Shaping a nanobody against holo-[acyl-carrier-protein] synthase

The target is holo-[acyl-carrier-protein] synthase from a Gammaproteobacteria bacterium, an enzyme that attaches the phosphopantetheine arm to acyl carrier protein. The site considered here is made of strands, an adjoining helix and nearby loops, and it mixes polar and hydrophobic side chains.

The target sequence, possibly one domain of the protein, is: MIKGVGIDLVDKSRIGSALKKHGINFENKILSKNESIELSQRKTFSKKISYISNNFACKEALSKVLGRGFSEGIRFKDIEILRNDEGKPFVNLYGKALDEAKVLSINNIQISISDSRESSIAMAIGESL

The starting nanobody is: QVQLQESGGGLVQPGGSLRLSCAASGFTISGYTMGWFRQAPGKEREFVAASSGRGGVTNYADSVKGRFTISTDNAKNTVYLQMNSLNSGDTAVYYCAASRLLINGLRDPDDVDYWGQGTQVTVSS

The predicted pose of the binder on its target:
């Protein structure tokens, strides 16, 4: 049963500006430890921006599925977006994000990401299996 | 009736290896997050490793990364933990765990739906 759907569009230039201005502090605010490990595997600044932008869009899309914004106690780190061996994104939830998913009877999440040179778009589906 | 049955524990010398097995009955492991926790005397039960039923994604405690490997055999409905380069800090009772929750990597014991009875691993000094 589908419990919710979220979509978000992110301008990569804003991510690039934040990264240049704040560096590792921005990365640590947005990314979990495991996401930072995946980021380290991207070799160019452009690929690093794309990774962060894509994951940021996923986290925003998921906040809409959960019906709670990041100003309401969910941290960006609580929504962890990783890639499997085939490159497919998947989600781990922690902390308040996991608590809200449990309240909504969401035990599985589907994620899809697409990006262009300038933008990232992400869609999230929360489901009860 | 759901059961998780661990095997493969025992006494091993430092630097040695063991392979733990967990045979599941009463449910199909591919629909669950399967994992391993451990508990040393006087300590809380701690996460070791998990494998998600969605795409076989694995997650490890920092203390075992690179030394331990979790795997599954869906045909045998069995989860394994290959433990290499064992040291005295790995001495504990190891528990197989299963959760219907597919979205958190099974790090919190409160999220576990089913526990095994445990198997002792002892690394002699």
């Amino acid at each position: 049963m589908i419990k919710g759907v979220g979509i978000d569009l992110v301008d990569k230039s804003r991510i690039g500006s934040a990264l240049k201005k704040h560096g590792i502090n921005f990365e640590n605010k947005i990314l979990s430890k495991n996401e930072s490990i995946e980021l380290s595997q991207r070799k160019t600044f452009s690929k690093k921006i794309s990774y962060i932008s894509n994951n940021f869009a996923c986290k925003e899309a998921l906040s809409k599925v959960l019906g709670r914004g990041f100003s309401e106690g969910i941290r960006f780190k609580d929504i962890e977006i990783l890639r499997n061996d085939e490159g497919k994104p998947f989600v781990n939830l922690y902390g308040k994000a996991l608590d809200e998913a449990k309240v909504l009877s969401i035990n599985n999440i589907q994620i899809s990401i697409s990006d262009s040179r300038e933008s990232s778009i992400a869609m999230a589906i929360g489901e009860s299996l | 009736q759901v059961q998780l049955q661990e095997s493969g524990g025992g006494l091993v010398q430092p630097g040695g290896s063991l392979r733990l097995s967990c045979a599941a009955s009463g449910f199909t492991i591919s629909g669950y997050t399967m994992g391993w926790f451990r508990q040393a005397p006087g300590k809380e039960r701690e996460f070791v490793a998990a494998s998600s039923g969605r795409g076989g994604v694995t997650n490890y405690a920092d203390s075992v990364k690179g030394r331990f490997t979790i795997s599954t055999d869906n045909a045998k409905n069995t989860v394994y933990l290959q433990m290499n380069s064992l040291n005295s800090g790995d001495t504990a009772v190891y528990y197989c765990a299963a959760s219907r929750l597919l979205i958190n990597g099974l790090r919190d014991p409160d999220d576990v739906d089913y526990w095994g009875q445990g198997t002792q691993v002892t690394v002699s000094s």

Residues are numbered sequentially along each chain, with no antibody numbering scheme. All structures and effects on binding are computed, not measured, and reflect a prediction model's assessment of the interface. Each round mutates the template, meaning the best design so far.

Round 1 makes Asn104→Gln in the nanobody's third binding loop, CDR3, where the asparagine rests against the target's Leu98. The mutation is predicted to impair binding and is not kept. The model cannot place the variant reliably. Glutamine has the same amide on a chain one carbon longer, so the added reach may be the difficulty.

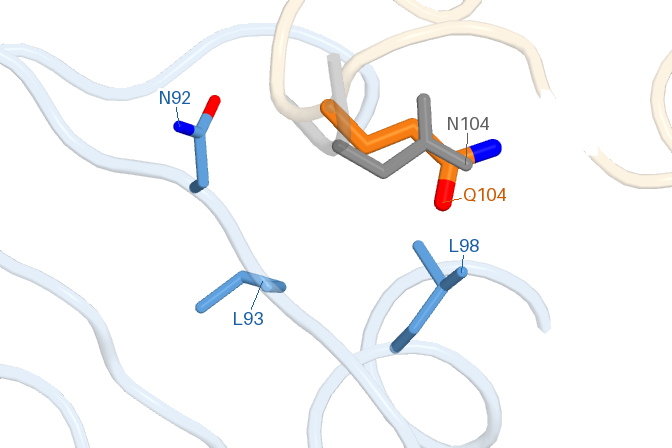
Asn104→Gln, with the old side chain in gray, the new one in orange, and target residues Asn92, Leu93 and Leu98 in blue. Throughout, dashed lines are the polar contacts of just the one model drawn; only those that persist from model to model count as bonds in the text.

Round 2 tests Ile103→Asn. This CDR3 isoleucine forms a backbone-to-backbone hydrogen bond with target Leu93 and nestles among target Leu93, Leu98, Asn107, Asn108 and Ile109. The variant is a far poorer predicted binder, and the template stands. No dependable pose emerges, but a polar amide would probably give up water in this partly hydrophobic hollow and gain little in return.

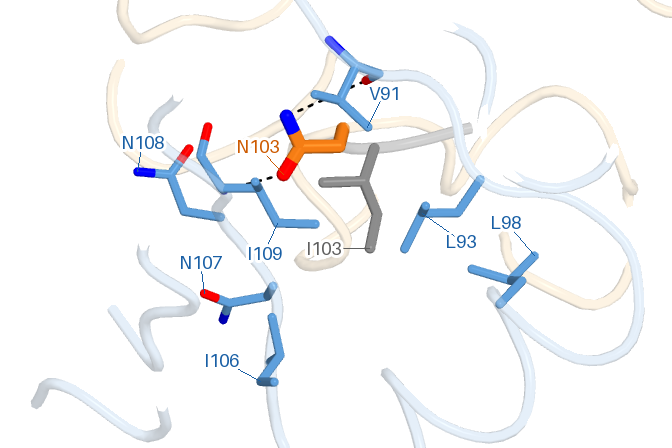
Ile103→Asn among target residues including Leu93, Leu98 and Ile109.

In round 3 the mutation is Gly105→Arg, at a CDR3 glycine that only grazes the target's Asn92. By the model, this design is much less likely to bind, and it is discarded. Its placement is uncertain, though a long, charged side chain may be hard to accommodate here.

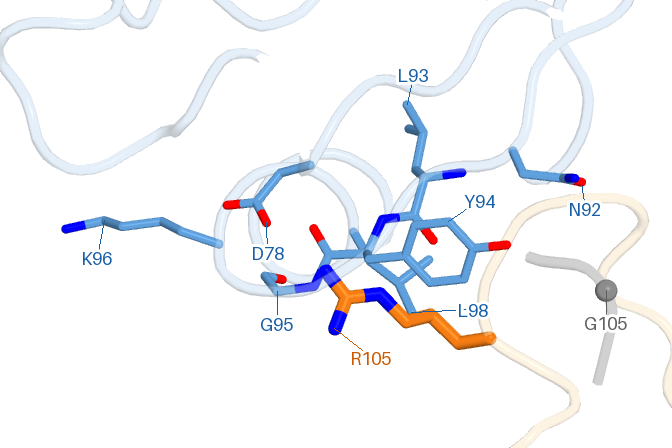
Gly105→Arg, laid onto the template's pose, near target Asn92, Leu93 and Tyr94.

Round 4 returns to the isoleucine seated against target Leu93, Leu98 and Ile109, with Ile103→Thr. The change is predicted to be harmful, so isoleucine stays. Again there is no trustworthy pose. Threonine shares isoleucine's branching next to the backbone, which may be why it costs less than asparagine, but it offers less hydrocarbon to fill the hollow.

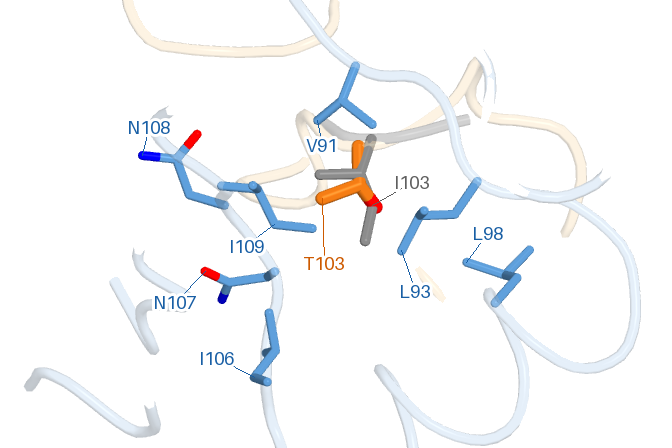
Ile103→Thr with target Val91, Leu93, Leu98 and Ile109 among its surroundings.

Round 5 moves to the second binding loop, CDR2, with Gly55→Tyr. The glycine has no consistent contact with the target. The variant is a better predicted binder and becomes the template. Tyr55 lies against target Lys88 and Phe90, and its backbone forms a hydrogen bond with target Asn84. Its side chain also hydrogen-bonds to the target's Asn108 and Ile109, the latter through the target backbone. The gain plausibly comes from a ring that covers unused surface while carrying a hydroxyl to polar partners.

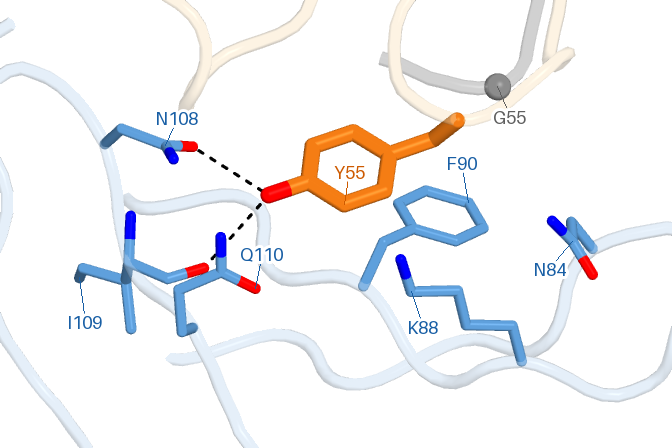
Gly55→Tyr beside target Asn84, Lys88, Phe90, Asn108 and Ile109.

Round 6 makes Gly105→Leu at the glycine that brushes target Asn92. This mutation is predicted to improve binding, and it joins Tyr55 in the template. The leucine now sits against Asn92. Given the result with arginine, a moderately sized, uncharged side chain seems to suit the space.

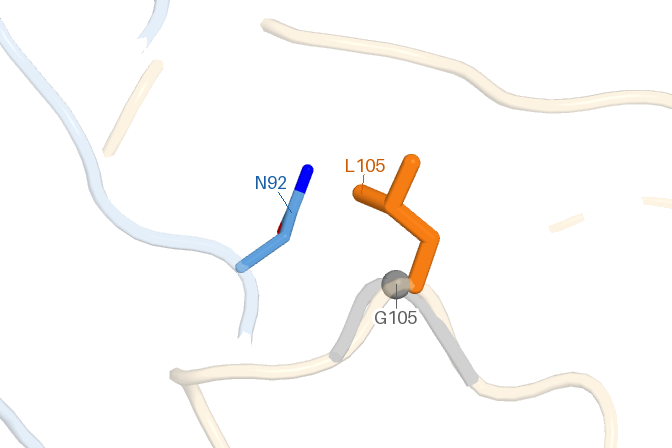
Gly105→Leu next to target Asn92.

Round 7 replaces that leucine, still resting on target Asn92, through Leu105→Tyr. Binding is predicted to be severely impaired, and Leu105 remains. The model settles on no clear arrangement. A rigid ring may exceed the available room, which would fit with arginine also being too large.

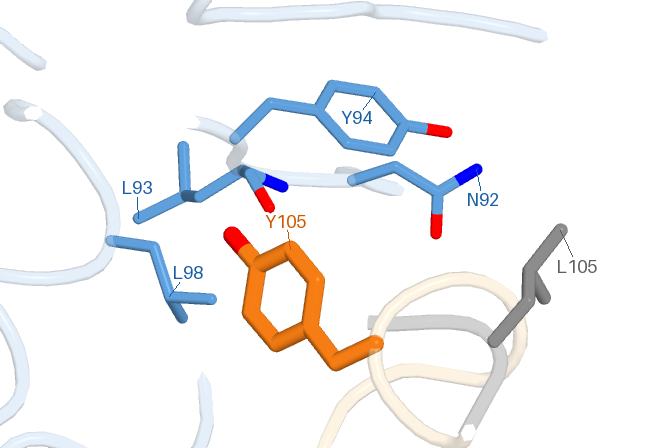
Leu105→Tyr, superimposed on the template's pose, with target Asn92, Leu93, Tyr94 and Leu98.

Round 8 tries Tyr55→Phe. In the current template, the tyrosine contacts target Phe90 and forms hydrogen bonds with target Asn84 and Asn108. The result is a much poorer predicted binder, so tyrosine is retained. Phenylalanine still meets Phe90, but both hydrogen bonds are gone. Because the residues differ only by a hydroxyl, that group probably anchors the ring and helps position the loop's backbone as well.

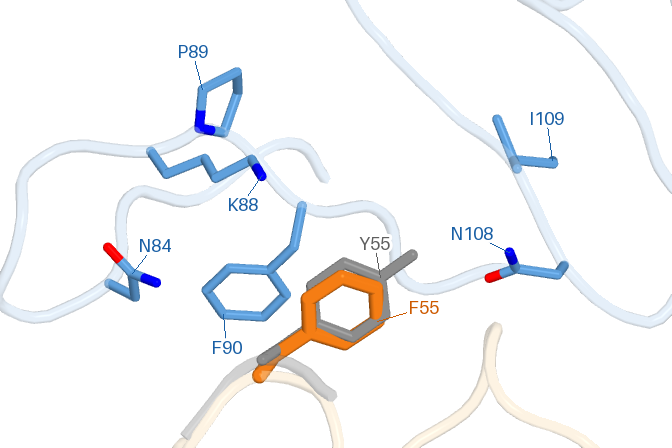
Tyr55→Phe amid target residues including Asn84, Phe90 and Asn108.

Round 9 combines Leu101→Asp + Asn104→Met in CDR3. The leucine touches target Leu98 and Asn107, while the asparagine, in this template, hydrogen-bonds to the backbone of target Leu93. Together the mutations are predicted to be very harmful, and neither is kept. The new contacts cannot be read with confidence. A charge beside Leu98 and a longer side chain at nanobody position 104 are both plausible liabilities, but their effects cannot be separated.

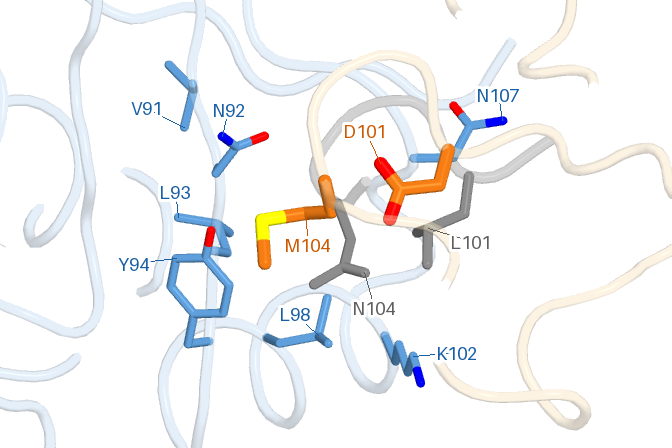
Leu101→Asp + Asn104→Met, laid onto the template's pose, near target Leu93, Leu98 and Asn107.

Round 10 spans both loops with Arg54→His + Leu101→Ser. The CDR2 arginine only skims target Asn108 and Leu129, and the leucine leans on target Leu98 and Asn107. The model finds this variant far less likely to bind, leaving the template unchanged. It yields no reliable pose. Loss of the leucine's hydrophobic surface could be responsible, although the histidine may contribute too.

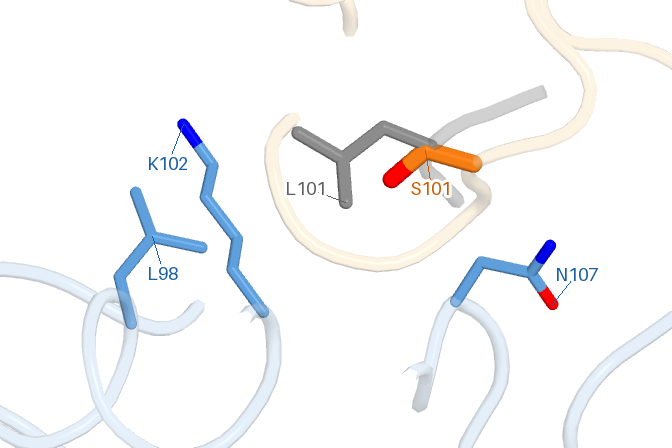
The Leu101→Ser mutation with target Leu98, Lys102 and Asn107.

Round 11 introduces Leu102→His. This CDR3 leucine pairs its backbone with that of target Asn107 and lies against target Asn108. The mutation is predicted to impair binding greatly and is dropped. The variant's position on the target is unresolved. Histidine could in principle make the same backbone bond, which suggests that leucine's shape or nonpolar character also matters.

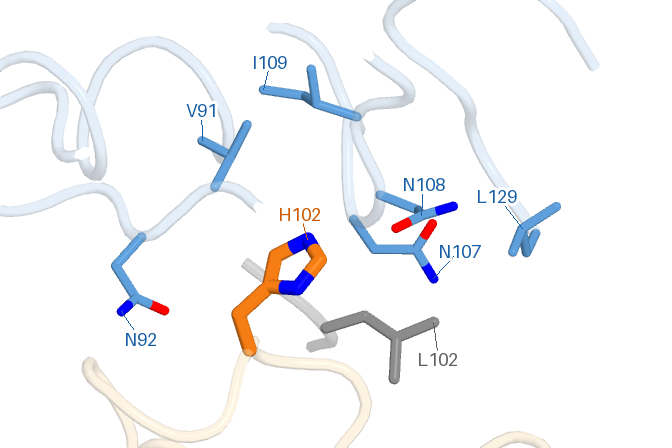
Leu102→His, overlaid on the template's pose, near target Asn107, Asn108 and Leu129.

Round 12 makes Leu102→Lys + Leu105→Asn, changing the leucine beside target Asn107 and Asn108 and the one on target Asn92. The pair gives a far poorer predicted binder, and both leucines stay. Lys102 in the nanobody keeps the backbone bond to Asn107 but loses the contact with Asn108, while nanobody Asn105 trades Asn92 for a hydrogen bond to target Tyr94. Elsewhere, the nanobody's Tyr55 parts from target Phe90 and Asn108, and its Arg100 loses a backbone hydrogen bond to target Asn107. One or both mutations apparently unsettle the wider interface, and the new hydrogen bond does not compensate.

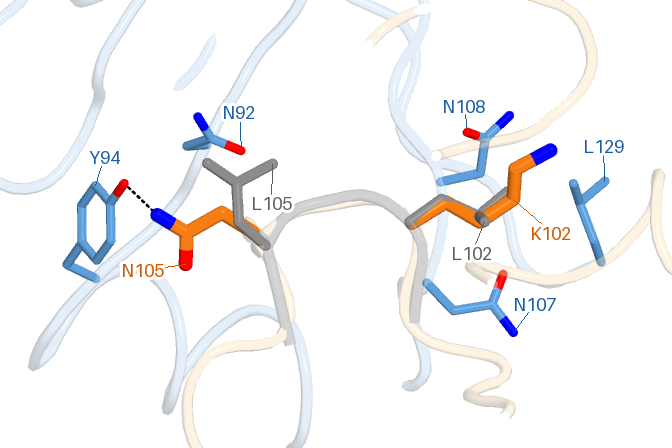
Leu102→Lys + Leu105→Asn with target Asn92, Tyr94, Asn107 and Asn108.

Round 13 exchanges isomers with Leu101→Ile, where the leucine contacts target Leu98 and Asn107. The exchange is predicted to be harmful and is not adopted. Isoleucine touches Asn107 but no longer Leu98, and the nanobody takes a different pose. Moving the branch toward the backbone may change how the loop seats, even though size and hydrophobicity are much the same.

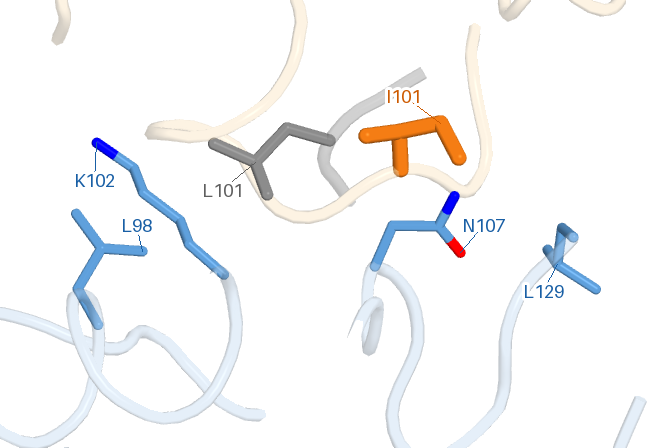
Leu101→Ile near target Leu98, Lys102, Asn107 and Leu129.

Round 14 applies Leu102→Pro to the residue that bonds with the backbone of target Asn107 and touches target Asn108. By the model, binding becomes much less likely, so the template holds. No convincing pose is found. Proline lacks a backbone amide hydrogen and restricts the chain's shape, and either feature could disrupt pairing with the target strand.

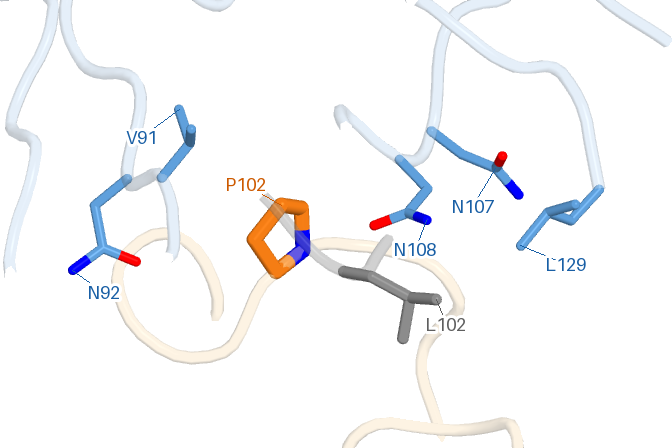
Leu102→Pro, placed on the template's pose, near target Asn107, Asn108 and Leu129.

Round 15 brings Gly56→Arg + Leu106→Gly, in CDR2 and CDR3 respectively. Neither original residue holds a steady contact with the target. The combination is predicted to be helpful, and both mutations enter the template. Arg56 lightly touches target Asn84 and Glu86, Gly106 has no steady partner, and the nanobody's Ile103 gains a contact with target Ile106. A positive charge near Glu86 or a more flexible CDR3 might help, but these modest contact changes do not establish the cause.

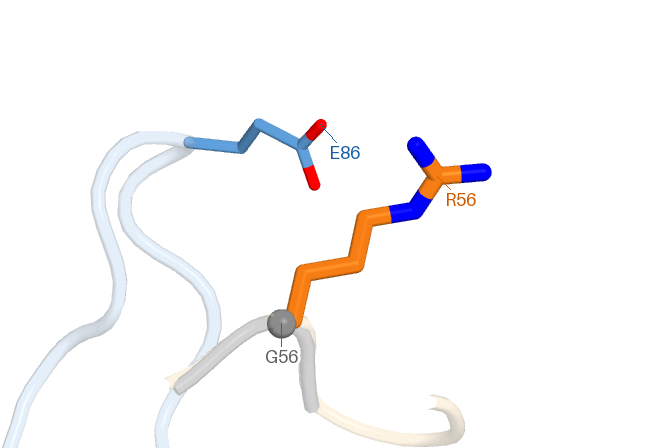
The Gly56→Arg mutation beside target Glu86.

Round 16 makes Asn104→Thr, at the asparagine that hydrogen-bonds to the backbone of target Leu93. The variant is a better predicted binder and replaces the template. Thr104 rests against target Leu98 in place of that bond. Meanwhile, nanobody Leu101 loses its contact with target Leu98, and nanobody Ile103 its contact with target Ile106. The contacts alone do not explain the gain, though a compact, branched residue may fit where the longer glutamine and perhaps methionine do not.

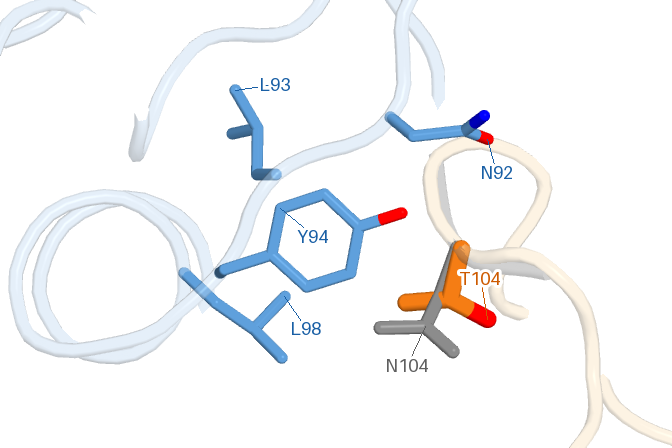
Asn104→Thr with target Asn92, Leu93, Tyr94 and Leu98.

The best design overall carries Gly55→Tyr + Gly56→Arg + Asn104→Thr + Gly105→Leu + Leu106→Gly. It is a far better predicted binder than the starting nanobody, and its interface is modelled with confidence.

Its sequence is: QVQLQESGGGLVQPGGSLRLSCAASGFTISGYTMGWFRQAPGKEREFVAASSGRYRVTNYADSVKGRFTISTDNAKNTVYLQMNSLNSGDTAVYYCAASRLLITLGRDPDDVDYWGQGTQVTVSS

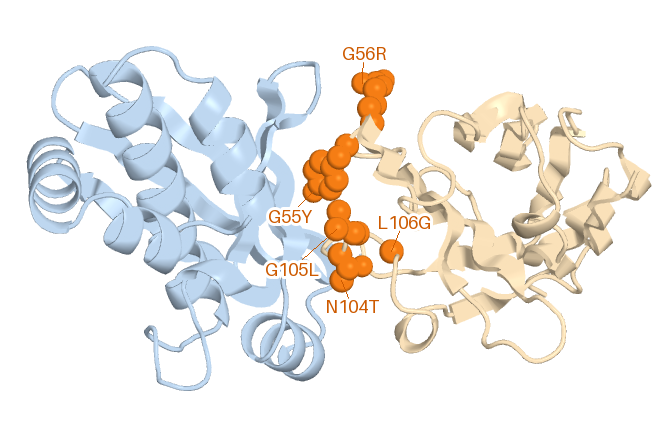
The whole final complex, with the target in pale blue, the nanobody in pale orange, and side chains that differ from the start as orange spheres.

Against this target, the predictions favor a CDR3 that combines backbone hydrogen bonds with closely fitted aliphatic side chains. The backbones of nanobody Arg100 and Leu102 bond to target Asn107, while nanobody Ile103 bonds to target Leu93 and fills the hollow beside target Leu98 and Ile109. Around this core, the preferred nanobody residues are leucine at 101, 102 and 105 and a compact threonine at 104.

In CDR2, the predictions favor tyrosine at 55, with its ring on target Phe90 and its hydroxyl reaching target Asn108, alongside nanobody Val57, which also contacts Phe90. The final model includes salt bridges from nanobody Arg56 to target Glu86 and from nanobody Asp111 to target Lys102, although neither is tested alone. The predictions argue against polar or charged replacements for the hydrophobic CDR3 contacts, isoleucine at 101, proline at 102, longer side chains at 104, very large ones at 105, and removal of the hydroxyl at 55.